Side-chain replacements in a minibinder against an archaeal 4Fe-4S domain-containing protein

An aspartate in a surface loop places a negative charge beside a patch of nonpolar helical side chains on the target, an archaeal 4Fe-4S domain-containing protein. A 76-residue minibinder is modelled against this site. All structures and binding effects here are computed predictions, and experiments might show otherwise.

Target sequence: MAIAAKTAPKAKGEDSVEIAVVDNKDKDKVAKVMHEIGAITKDERWHRDAVNVEQADFILLLGIKRSDVLGANCGACGFPTCEKMLSARSKDTTFPGPFCAFKLIDLGIAAGSAAKTASILNLDNRIMFRVGVAAKQLNLINADYILGIPVSATEKNPFFDRTKELYEQHLDQS

Starting binder sequence: GFEDLSDDDKEAYALAYIALAAKYADDNPDDNSDEFQAVIQRMINRLIEMHDHLSEDSYEVKWRAIKMILRLRRRQ

Folding the sequences together gives this model.
């Protein structure tokens, strides 16, 4: 997952995506913060996503900094130049912006590449914005816009799993 | 009470209270006494109340209140 995120195609070939792996106590702190926000806001989506974090073995975090710009003065972010975008006053929101449009696209491509790798493990592939918000409040990654992917490492032993099912089936018939 | 204030007065009061809570936490960085815990619990309860009575148009102030609540809870 981390290698796949780093090798994803990016504008101008620059690698500005920050990556972190969060597990154990720090993963549990993320879920706790998400439940706290859900309780305060009365928004059940925070609790739903927090349950996915609680069920995961670890979280992959991916992020970009607000200072990360393409430098092309292209206007794609809605500002005439990168300097004007960088100097714009940020508002107090979940991820205070503005951000370079191409760096956000790079983040999305990196997250998509990481999610594709997770699908090989038969895991939830949904990229979670609310995980990123909680991770930002906990300072778990040196980034300003953050996405999170909770990951469960499914330990499958087809022989062991089949044997357990057959054994339980016979017990129920008794 | 707070609920009866105009939207502008609610925002001003909430911002002042958030600043007070931040100063209290900053002035007592290592305090873990029962008195400190009682004070921050009262601040948390008040911040939740103000959040609930702020208009949805006050998004930035509501979000700042949430962040302060989270910060204070890390001290518990």
């Amino acid at each position: 997952m981390a290698i796949a995120a780093k090798t994803a195609p990016k504008a101008k070939g620059e690698d500005s995506v920050e990556i972190a792996v969060v597990d154990n106590k720090d993963k549990d702190k993320v879920a706790k913060v998400m439940h706290e926000i859900g309780a305060i806001t009365k928004d059940e989506r925070w609790h739903r996503d927090a349950v996915n974090v609680e069920q995961a073995d670890f979280i992959l975090l991916l992020g970009i900094k607000r200072s990360d710009v393409l430098g092309a003065n292209c206007g794609a972010c809605g500002f005439p130049t990168c300097e004007k975008m960088l100097s714009a006053r940020s508002k107090d929101t979940t991820f205070p912006g503005p951000f370079c449009a191409f760096k956000l696209i790079d983040l999305g491509i990196a997250a998509g590449s990481a999610a594709k790798t997770a699908s090989i493990l038969n895991l939830d592939n949904r990229i979670m914005f609310r995980v990123g918000v909680a991770a930002k409040q906990l300072n778990l990654i040196n980034a300003d816009y953050i996405l999170g992917i909770p990951v469960s490492a499914t330990e499958k032993n087809p022989f062991f799993d089949r044997t357990k099912e057959l054994y339980e089936q016979h017990l129920d018939q008794s | 009470g707070f609920e009866d204030l105009s939207d502008d007065d609610k925002e001003a009061y909430a911002l002042a209270y958030i600043a007070l809570a931040a100063k209290y936490a900053d002035d007592n960085p290592d305090d873990n006494s029962d008195e400190f815990q009682a004070v921050i619990q009262r601040m948390i309860n008040r911040l939740i109340e103000m959040h609930d009575h702020l208009s949805e148009d006050s998004y930035e102030v509501k979000w700042r209140a949430i962040k302060m609540i989270l910060r204070l809870r890390r001290r518990q």

The binder's third helix, with help from its second, lies across the target's helical residues Val33, Glu36, Ile37, Ile40, Val133 and Gln137 and the loop that carries Asp92. Each round alters the baseline, meaning the best design so far, and is compared with it. Replaced residues always belong to the binder.

(1) The first replacement is arginine in place of Lys67, a third-helix residue that forms a salt bridge with the target's Asp92 and rests against Gln137. In this variant, the predicted interaction with the target is preserved, and the starting design remains the baseline. Arginine keeps the salt bridge and makes hydrogen bonds involving the backbone at the target's Asp92, Thr93 and Gln137. Either long, positive side chain seems to suit the aspartate, and the added bonds bring no evident advantage.

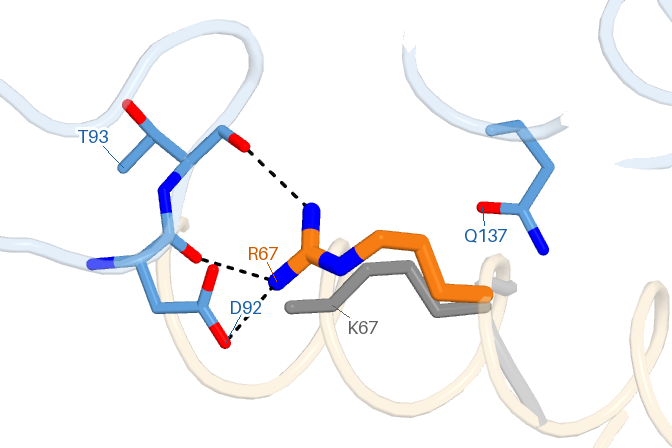
Arginine in place of Lys67 beside the target's Asp92, Thr93 and Gln137, with the old side chain gray, the new one orange and target residues blue. The close-ups each come from a single predicted structure, whose polar contacts are dashed; some don't hold up in repeat predictions, and the text doesn't count them.

(2) This round puts valine in place of Tyr59, glutamate in place of Arg64 and leucine in place of Arg74, all in the third helix. Tyr59 lies against the target's Thr93 and Arg64 against Asp92, while Arg74 pairs with Glu36 close to the like-charged Lys32. Judged against the baseline, the combination confers greatly diminished predicted binding and is dropped. The variant has no reliable placement on the target. A new negative charge near Asp92 and the loss of a salt bridge are plausible causes, but the effects cannot be separated.

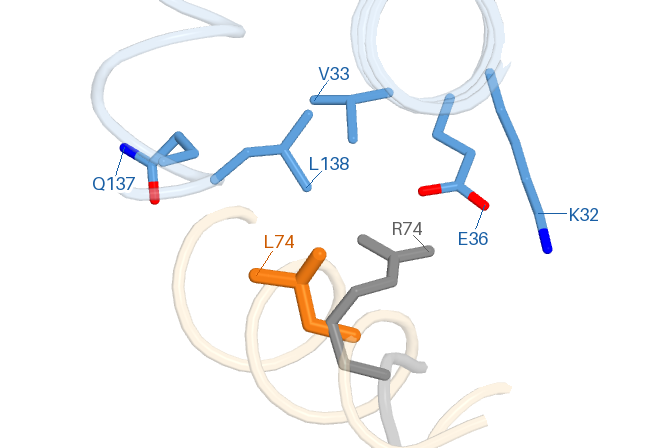
Leucine in place of Arg74, with the target's Lys32, Val33, Glu36 and Gln137.

(3) Next come methionine in place of Glu60 and leucine in place of Ile66, both in the third helix. Glu60 touches the target's Lys91 and Asp92 and hydrogen-bonds to the backbone of the latter, despite their shared charge; Ile66 sits against Ile40. This variant is predicted to be a much weaker binder than the baseline, which stands. Its position on the target is uncertain. Methionine is poorly suited to making the backbone hydrogen bond, and leucine branches differently from isoleucine, so either could be responsible.

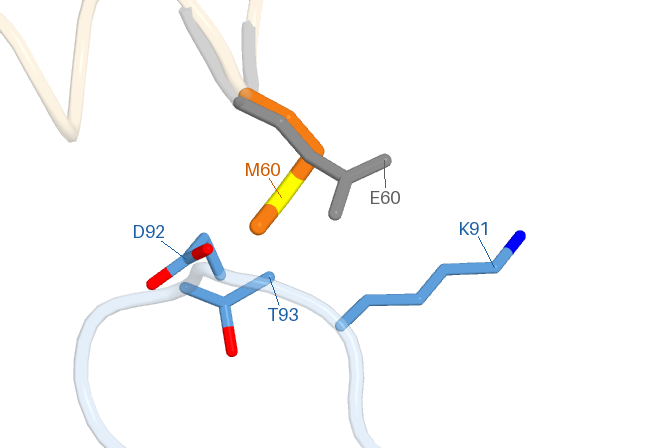
Methionine in place of Glu60, laid onto the earlier design's pose, with the target's Lys91, Asp92 and Thr93.

(4) This round introduces glycine in place of Asp52, the second-helix partner of the target's Lys42 in a salt bridge, and alanine in place of Tyr59, which touches Thr93. Per the model, the pair probably lowers affinity sharply, and it is discarded. No dependable bound arrangement emerges. Glycine removes the charge pair and may loosen the helix, while alanine offers Thr93 very little surface; their separate contributions are unknown.

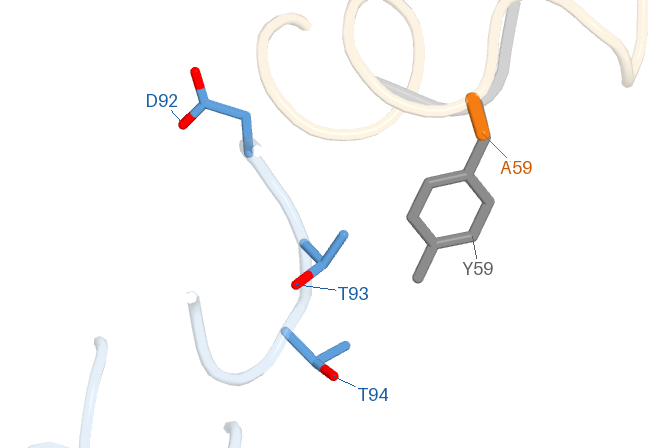
Alanine in place of Tyr59, laid onto the earlier design's pose, with the target's Asp92, Thr93 and Thr94.

(5) The replacements are arginine in place of Tyr59 and asparagine in place of Glu60, neighbours that together meet the target's loop from Lys91 to Thr93. Swapping them in is expected to leave a far weaker binder, so the baseline is unchanged. The model cannot dock the variant with confidence. Asparagine may be too short to reach the backbone of Asp92, and the pair makes the binder more positive near the target's Arg89 and Lys91, which could also be unfavourable.

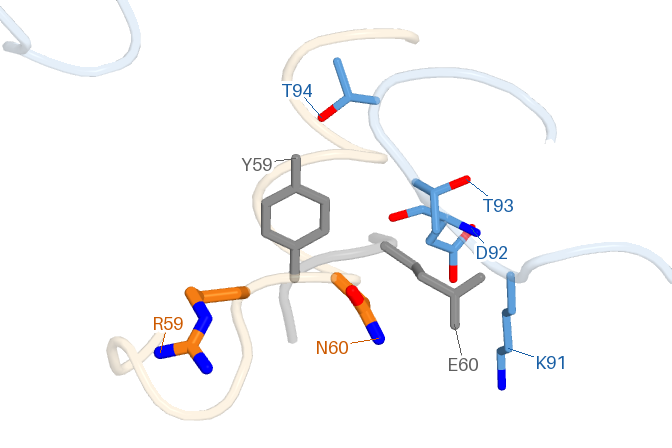
Arginine in place of Tyr59 and asparagine in place of Glu60, with the target's loop from Lys91 to Thr94.

(6) This round puts glutamate in place of both Asp52 and Lys67, which form salt bridges with the target's Lys42 and Asp92, respectively. As a result, computed affinity decreases, and neither replacement is kept. Glu52 holds no steady contact, although its charge is the same as before. Glu67 touches and hydrogen-bonds to Gln137 but no longer engages Asp92, and the binder's Glu60 loses its bond to that residue's backbone. The loss of both salt bridges probably outweighs the new hydrogen bond.

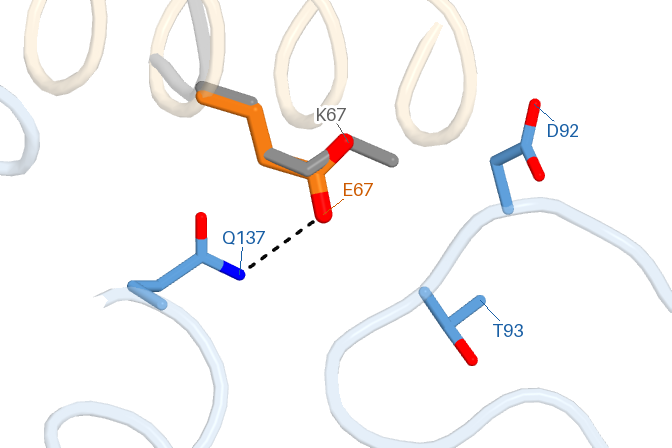
Glutamate in place of Lys67, with the target's Asp92, Thr93 and Gln137.

(7) The sole replacement is tyrosine in place of Trp63, whose rings project from the third helix against the target's Ile37, Thr93, Thr94 and Val133 and donate a hydrogen bond to the backbone of Thr93. In this variant, the predicted interaction is severely weakened, and tryptophan stays. No trustworthy pose is found. Here the loss can be assigned to one position. Tyrosine is aromatic too, but it probably cannot both fill the space between the target's helices and loop and put a donor where the indole nitrogen sits.

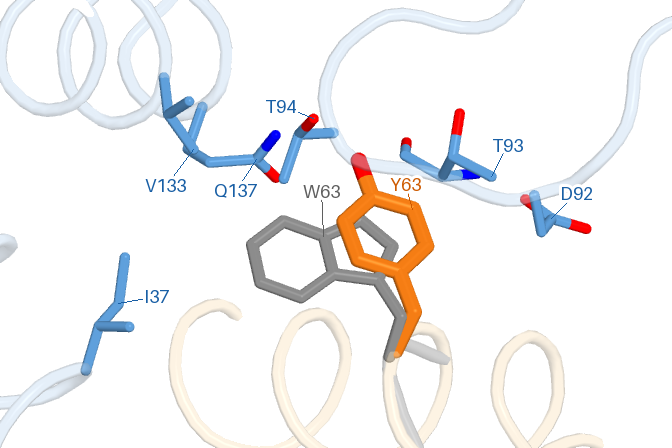
Tyrosine in place of Trp63, laid onto the earlier design's pose, with the target's Ile37, Thr93, Thr94 and Val133.

(8) This round combines leucine in place of Ile48, a second-helix residue without a steady target contact, and valine in place of Tyr59, which lies against Thr93. Judged against the baseline, the pair confers improved predicted binding and becomes the new baseline. Leu48 reaches the target's Ile40, whereas Val59 only grazes Thr93. The added nonpolar packing is a likely source of the gain, though neither replacement is tested alone. The tyrosine is evidently dispensable here, which suggests that valine was not by itself the problem in round 2.

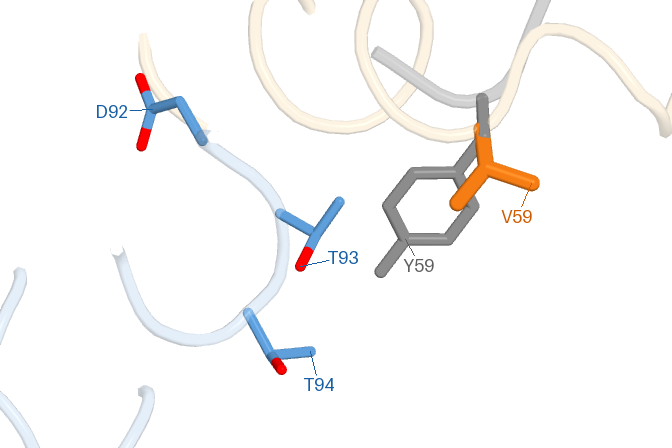
Valine in place of Tyr59, with the target's Asp92, Thr93 and Thr94.

(9) Next are asparagine in place of Arg64 and isoleucine in place of Lys67. In the current baseline, Arg64 touches the target's Asp92 near the like-charged Arg89, and Lys67 pairs with Asp92, hydrogen-bonds to the backbone of Thr93 and rests on Gln137. The variant is predicted to be a weaker binder than the baseline and is set aside. Asn64 scarcely reaches Asp92, Ile67 retains only the packing on Gln137, and the binder's Glu60 no longer packs against Asp92. Removing both positive charges probably loosens the hold on this loop.

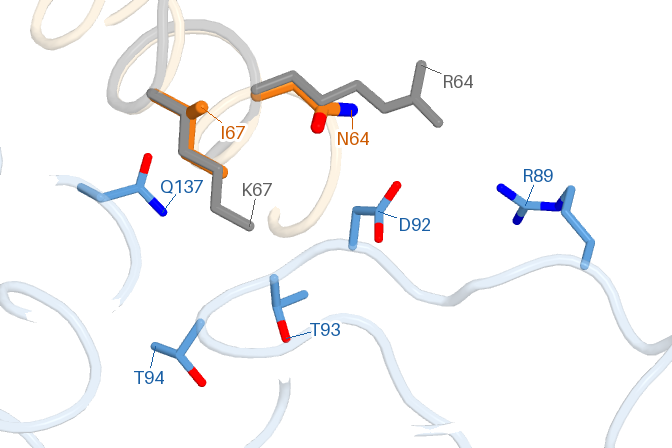
Asparagine in place of Arg64 and isoleucine in place of Lys67, with the target's Arg89, Asp92, Thr93 and Gln137.

(10) This round puts threonine in place of Asp31, in a binder loop, and leucine in place of Arg75, at the end of the third helix. Neither original residue has a lasting contact with the target. Per the model, the pair probably boosts affinity, and both are carried forward. The new side chains also lack steady contacts, so the interface offers no explanation; an effect on the binder's own fold is possible.

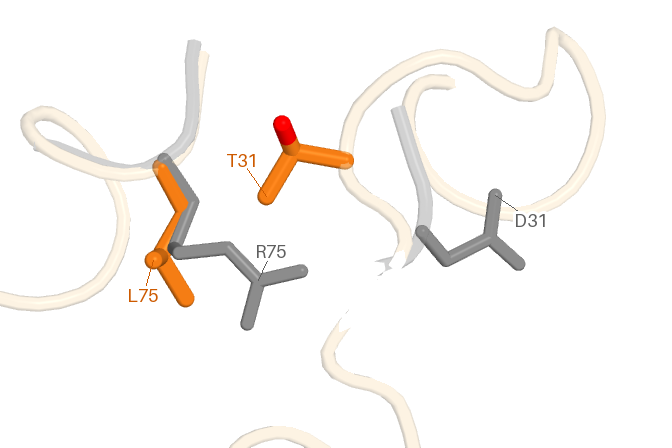
Threonine in place of Asp31 and leucine in place of Arg75, with no target residue close enough to draw.

(11) The replacements are asparagine in place of Lys67, the partner of the target's Asp92, and phenylalanine in place of Leu70, which lies on the third helix against Val33, Glu36, Ile37 and Gln137. Swapping them in is expected to leave a much weaker binder, and the baseline stands. Asn67 hydrogen-bonds to Asp92, Gln137 and the backbone of Thr93, and Phe70 meets the same residues as leucine did. Elsewhere, the binder's Trp63 gains contact with Val133, but Ile69 leaves Ile40, and Glu60 shifts from Lys91 and the Asp92 backbone to Thr93. Neutral hydrogen bonds may be a poor substitute for the salt bridge, or the bulkier ring may displace the helix.

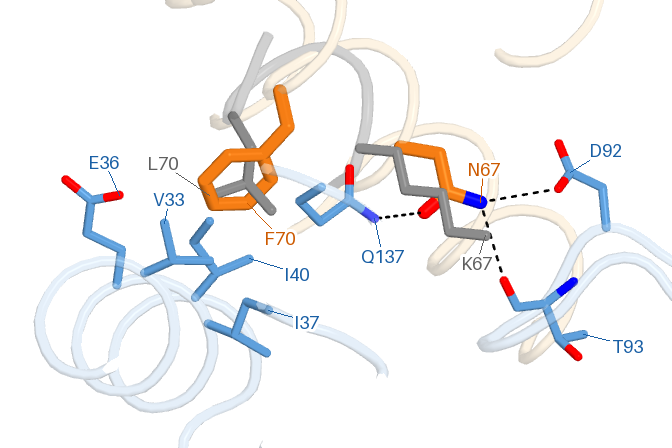
Asparagine in place of Lys67 and phenylalanine in place of Leu70, with the target's Val33, Glu36, Ile37, Asp92, Thr93 and Gln137.

(12) This round introduces glutamate in place of Tyr13 in the first helix, phenylalanine in place of Glu49 in the second, and lysine in place of Arg64. The first two positions have no steady target contact, and Arg64 now lies near the target's Arg89. As a result of these replacements, computed affinity increases, and the variant becomes the baseline. Lys64 settles against Asp92, while Glu13 and Phe49 do not engage the target. Lysine may ease repulsion from Arg89 while keeping a positive charge near the aspartate, but the other replacements could contribute indirectly.

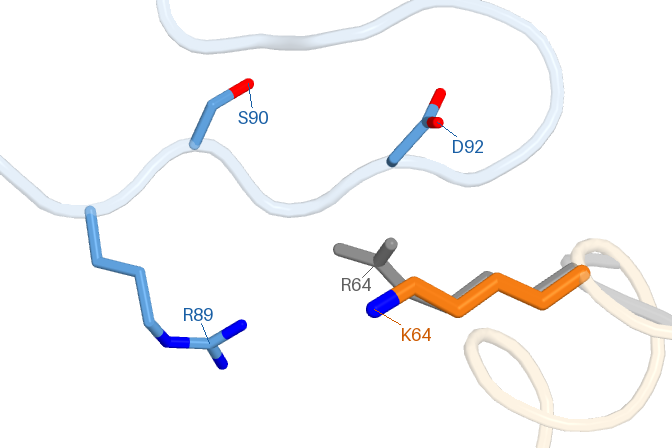
Lysine in place of Arg64, with the target's Arg89, Ser90 and Asp92.

(13) Next come glutamine in place of Glu60, arginine in place of Trp63 and serine in place of Lys67. Glu60 now forms a salt bridge with the target's Arg89 alongside its other loop contacts, Trp63 lies against Ile37, Trp46, Thr93 and Thr94, and Lys67 still pairs with Asp92. In this variant, the predicted interaction is greatly weakened, and nothing is retained. The binder has no well-defined position on the target. Losing the tryptophan might suffice, given round 7, but both salt bridges to the loop are removed as well.

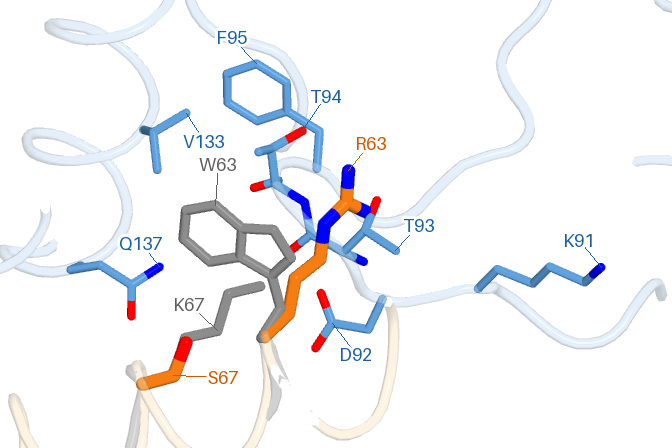
Arginine in place of Trp63 and serine in place of Lys67, laid onto the earlier design's pose, with the target's Asp92, Thr93, Thr94, Val133 and Gln137.

(14) This round puts tyrosine in place of Lys67, serine in place of Leu70 and tyrosine in place of Arg74. Lys67 links the target's Asp92, Thr93 and Gln137, Leu70 covers Val33, Glu36 and Ile37, and Arg74 has no steady partner in this baseline. Judged against it, the combination confers far poorer predicted binding and is dropped. No credible pose results. Removing the charge that faces Asp92 while setting a small polar residue against a largely nonpolar patch probably undermines both parts of the interface.

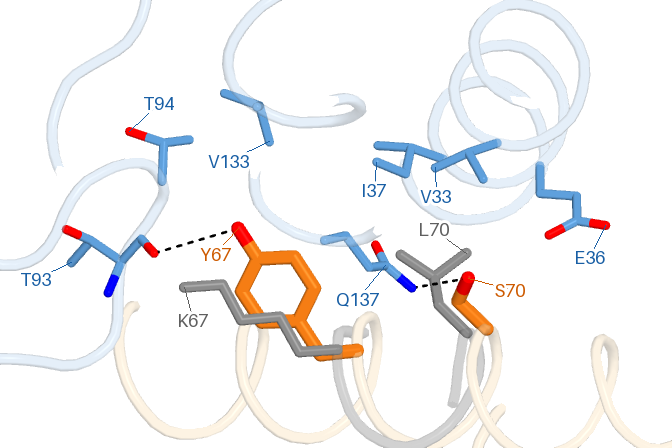
Tyrosine in place of Lys67 and serine in place of Leu70, with the target's Val33, Glu36, Ile37, Thr93 and Gln137.

(15) The only replacement is serine in place of Gly1, at the binder's amino terminus, which makes no steady contact with the target. This variant is predicted to be a stronger binder than the baseline and takes its place. Serine does not engage the target either, so the contacts leave the gain unexplained.

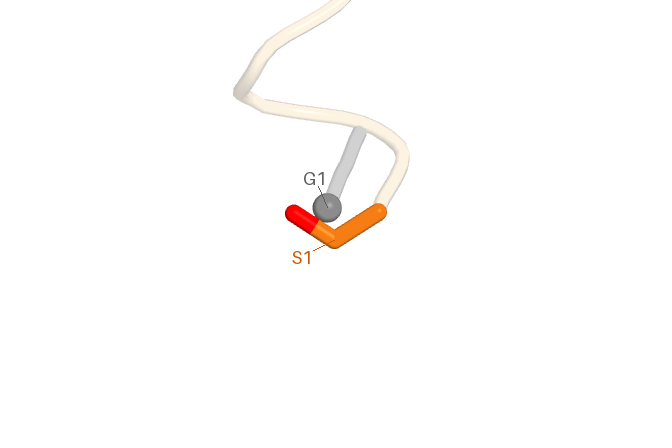
Serine in place of Gly1, with no target residue close enough to draw.

(16) This round combines alanine in place of Leu70 with histidine in place of Arg74. Leu70 lies against the target's Val33, Glu36, Ile37 and Gln137, and Arg74 again pairs with Glu36 near Lys32. Per the model, the pair probably lowers affinity substantially, and the baseline stands. Ala70 merely brushes Glu36 and Gln137, His74 rests on Val33 with no salt bridge, and the binder's Ile66 gains contact with Ile37. These new contacts apparently cannot make up for the lost leucine packing and charge pair.

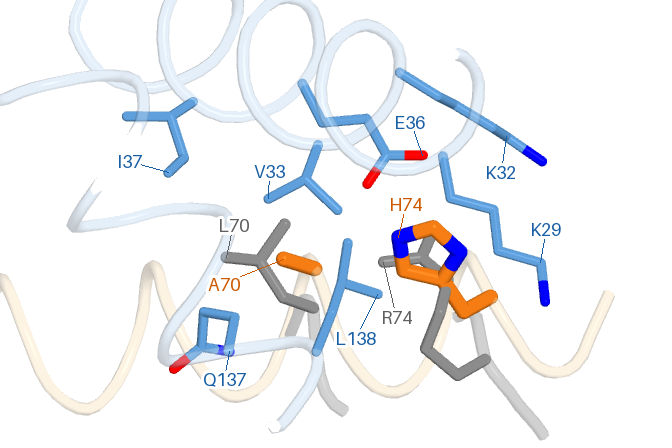
Alanine in place of Leu70 and histidine in place of Arg74, with the target's Lys32, Val33, Glu36, Ile37 and Gln137.

The best design overall is the one from round 15, which has a confidently modelled interface and is predicted to bind far better than the starting design. It differs from the start in carrying Ser1, Glu13, Thr31, Leu48, Phe49, Val59, Lys64 and Leu75.

Final binder sequence: SFEDLSDDDKEAEALAYIALAAKYADDNPDTNSDEFQAVIQRMINRLLFMHDHLSEDSVEVKWKAIKMILRLRRLQ

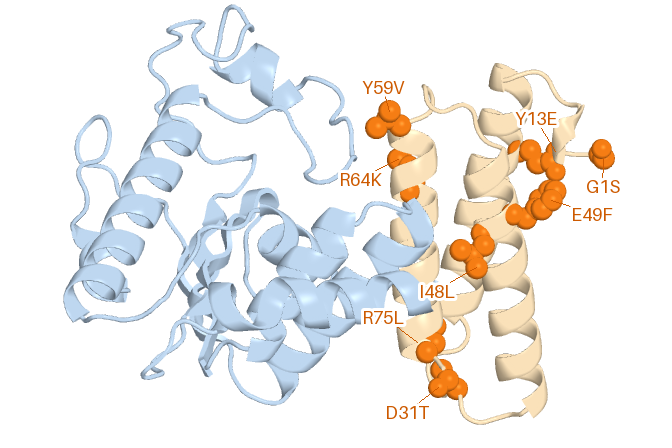
The final complex, with the target pale blue, the binder pale orange and the side chains that differ from the start as orange spheres.

Against this target, the predictions favour a binder that covers the nonpolar helical surface and complements the charges of the adjoining loop. The clearest requirement is tryptophan at binder position 63, between the target's Ile37, Trp46, Thr93 and Thr94, where even tyrosine is disfavoured. Position 67 suits a long, positive side chain, lysine or arginine, facing Asp92. The binder's Leu48, His51, Ile66 and Ile69 gather around the target's Ile40, and position 59 can be as small as valine.

On evidence from combined replacements, the predictions also favour glutamate at position 60, for the target's Arg89 and the backbone of Asp92, and a medium-sized aliphatic residue such as leucine at 70, over Val33 and Ile37. Positive residues are preferred at 64 and 74, although their contacts with Asp92 and Glu36 come and go. The changes to avoid are neutralising or reversing the charge facing Asp92, shrinking or enlarging Leu70, and giving up Glu60 or Trp63. Positions away from the interface can also improve predicted binding, but those gains supply no chemical rule for this site.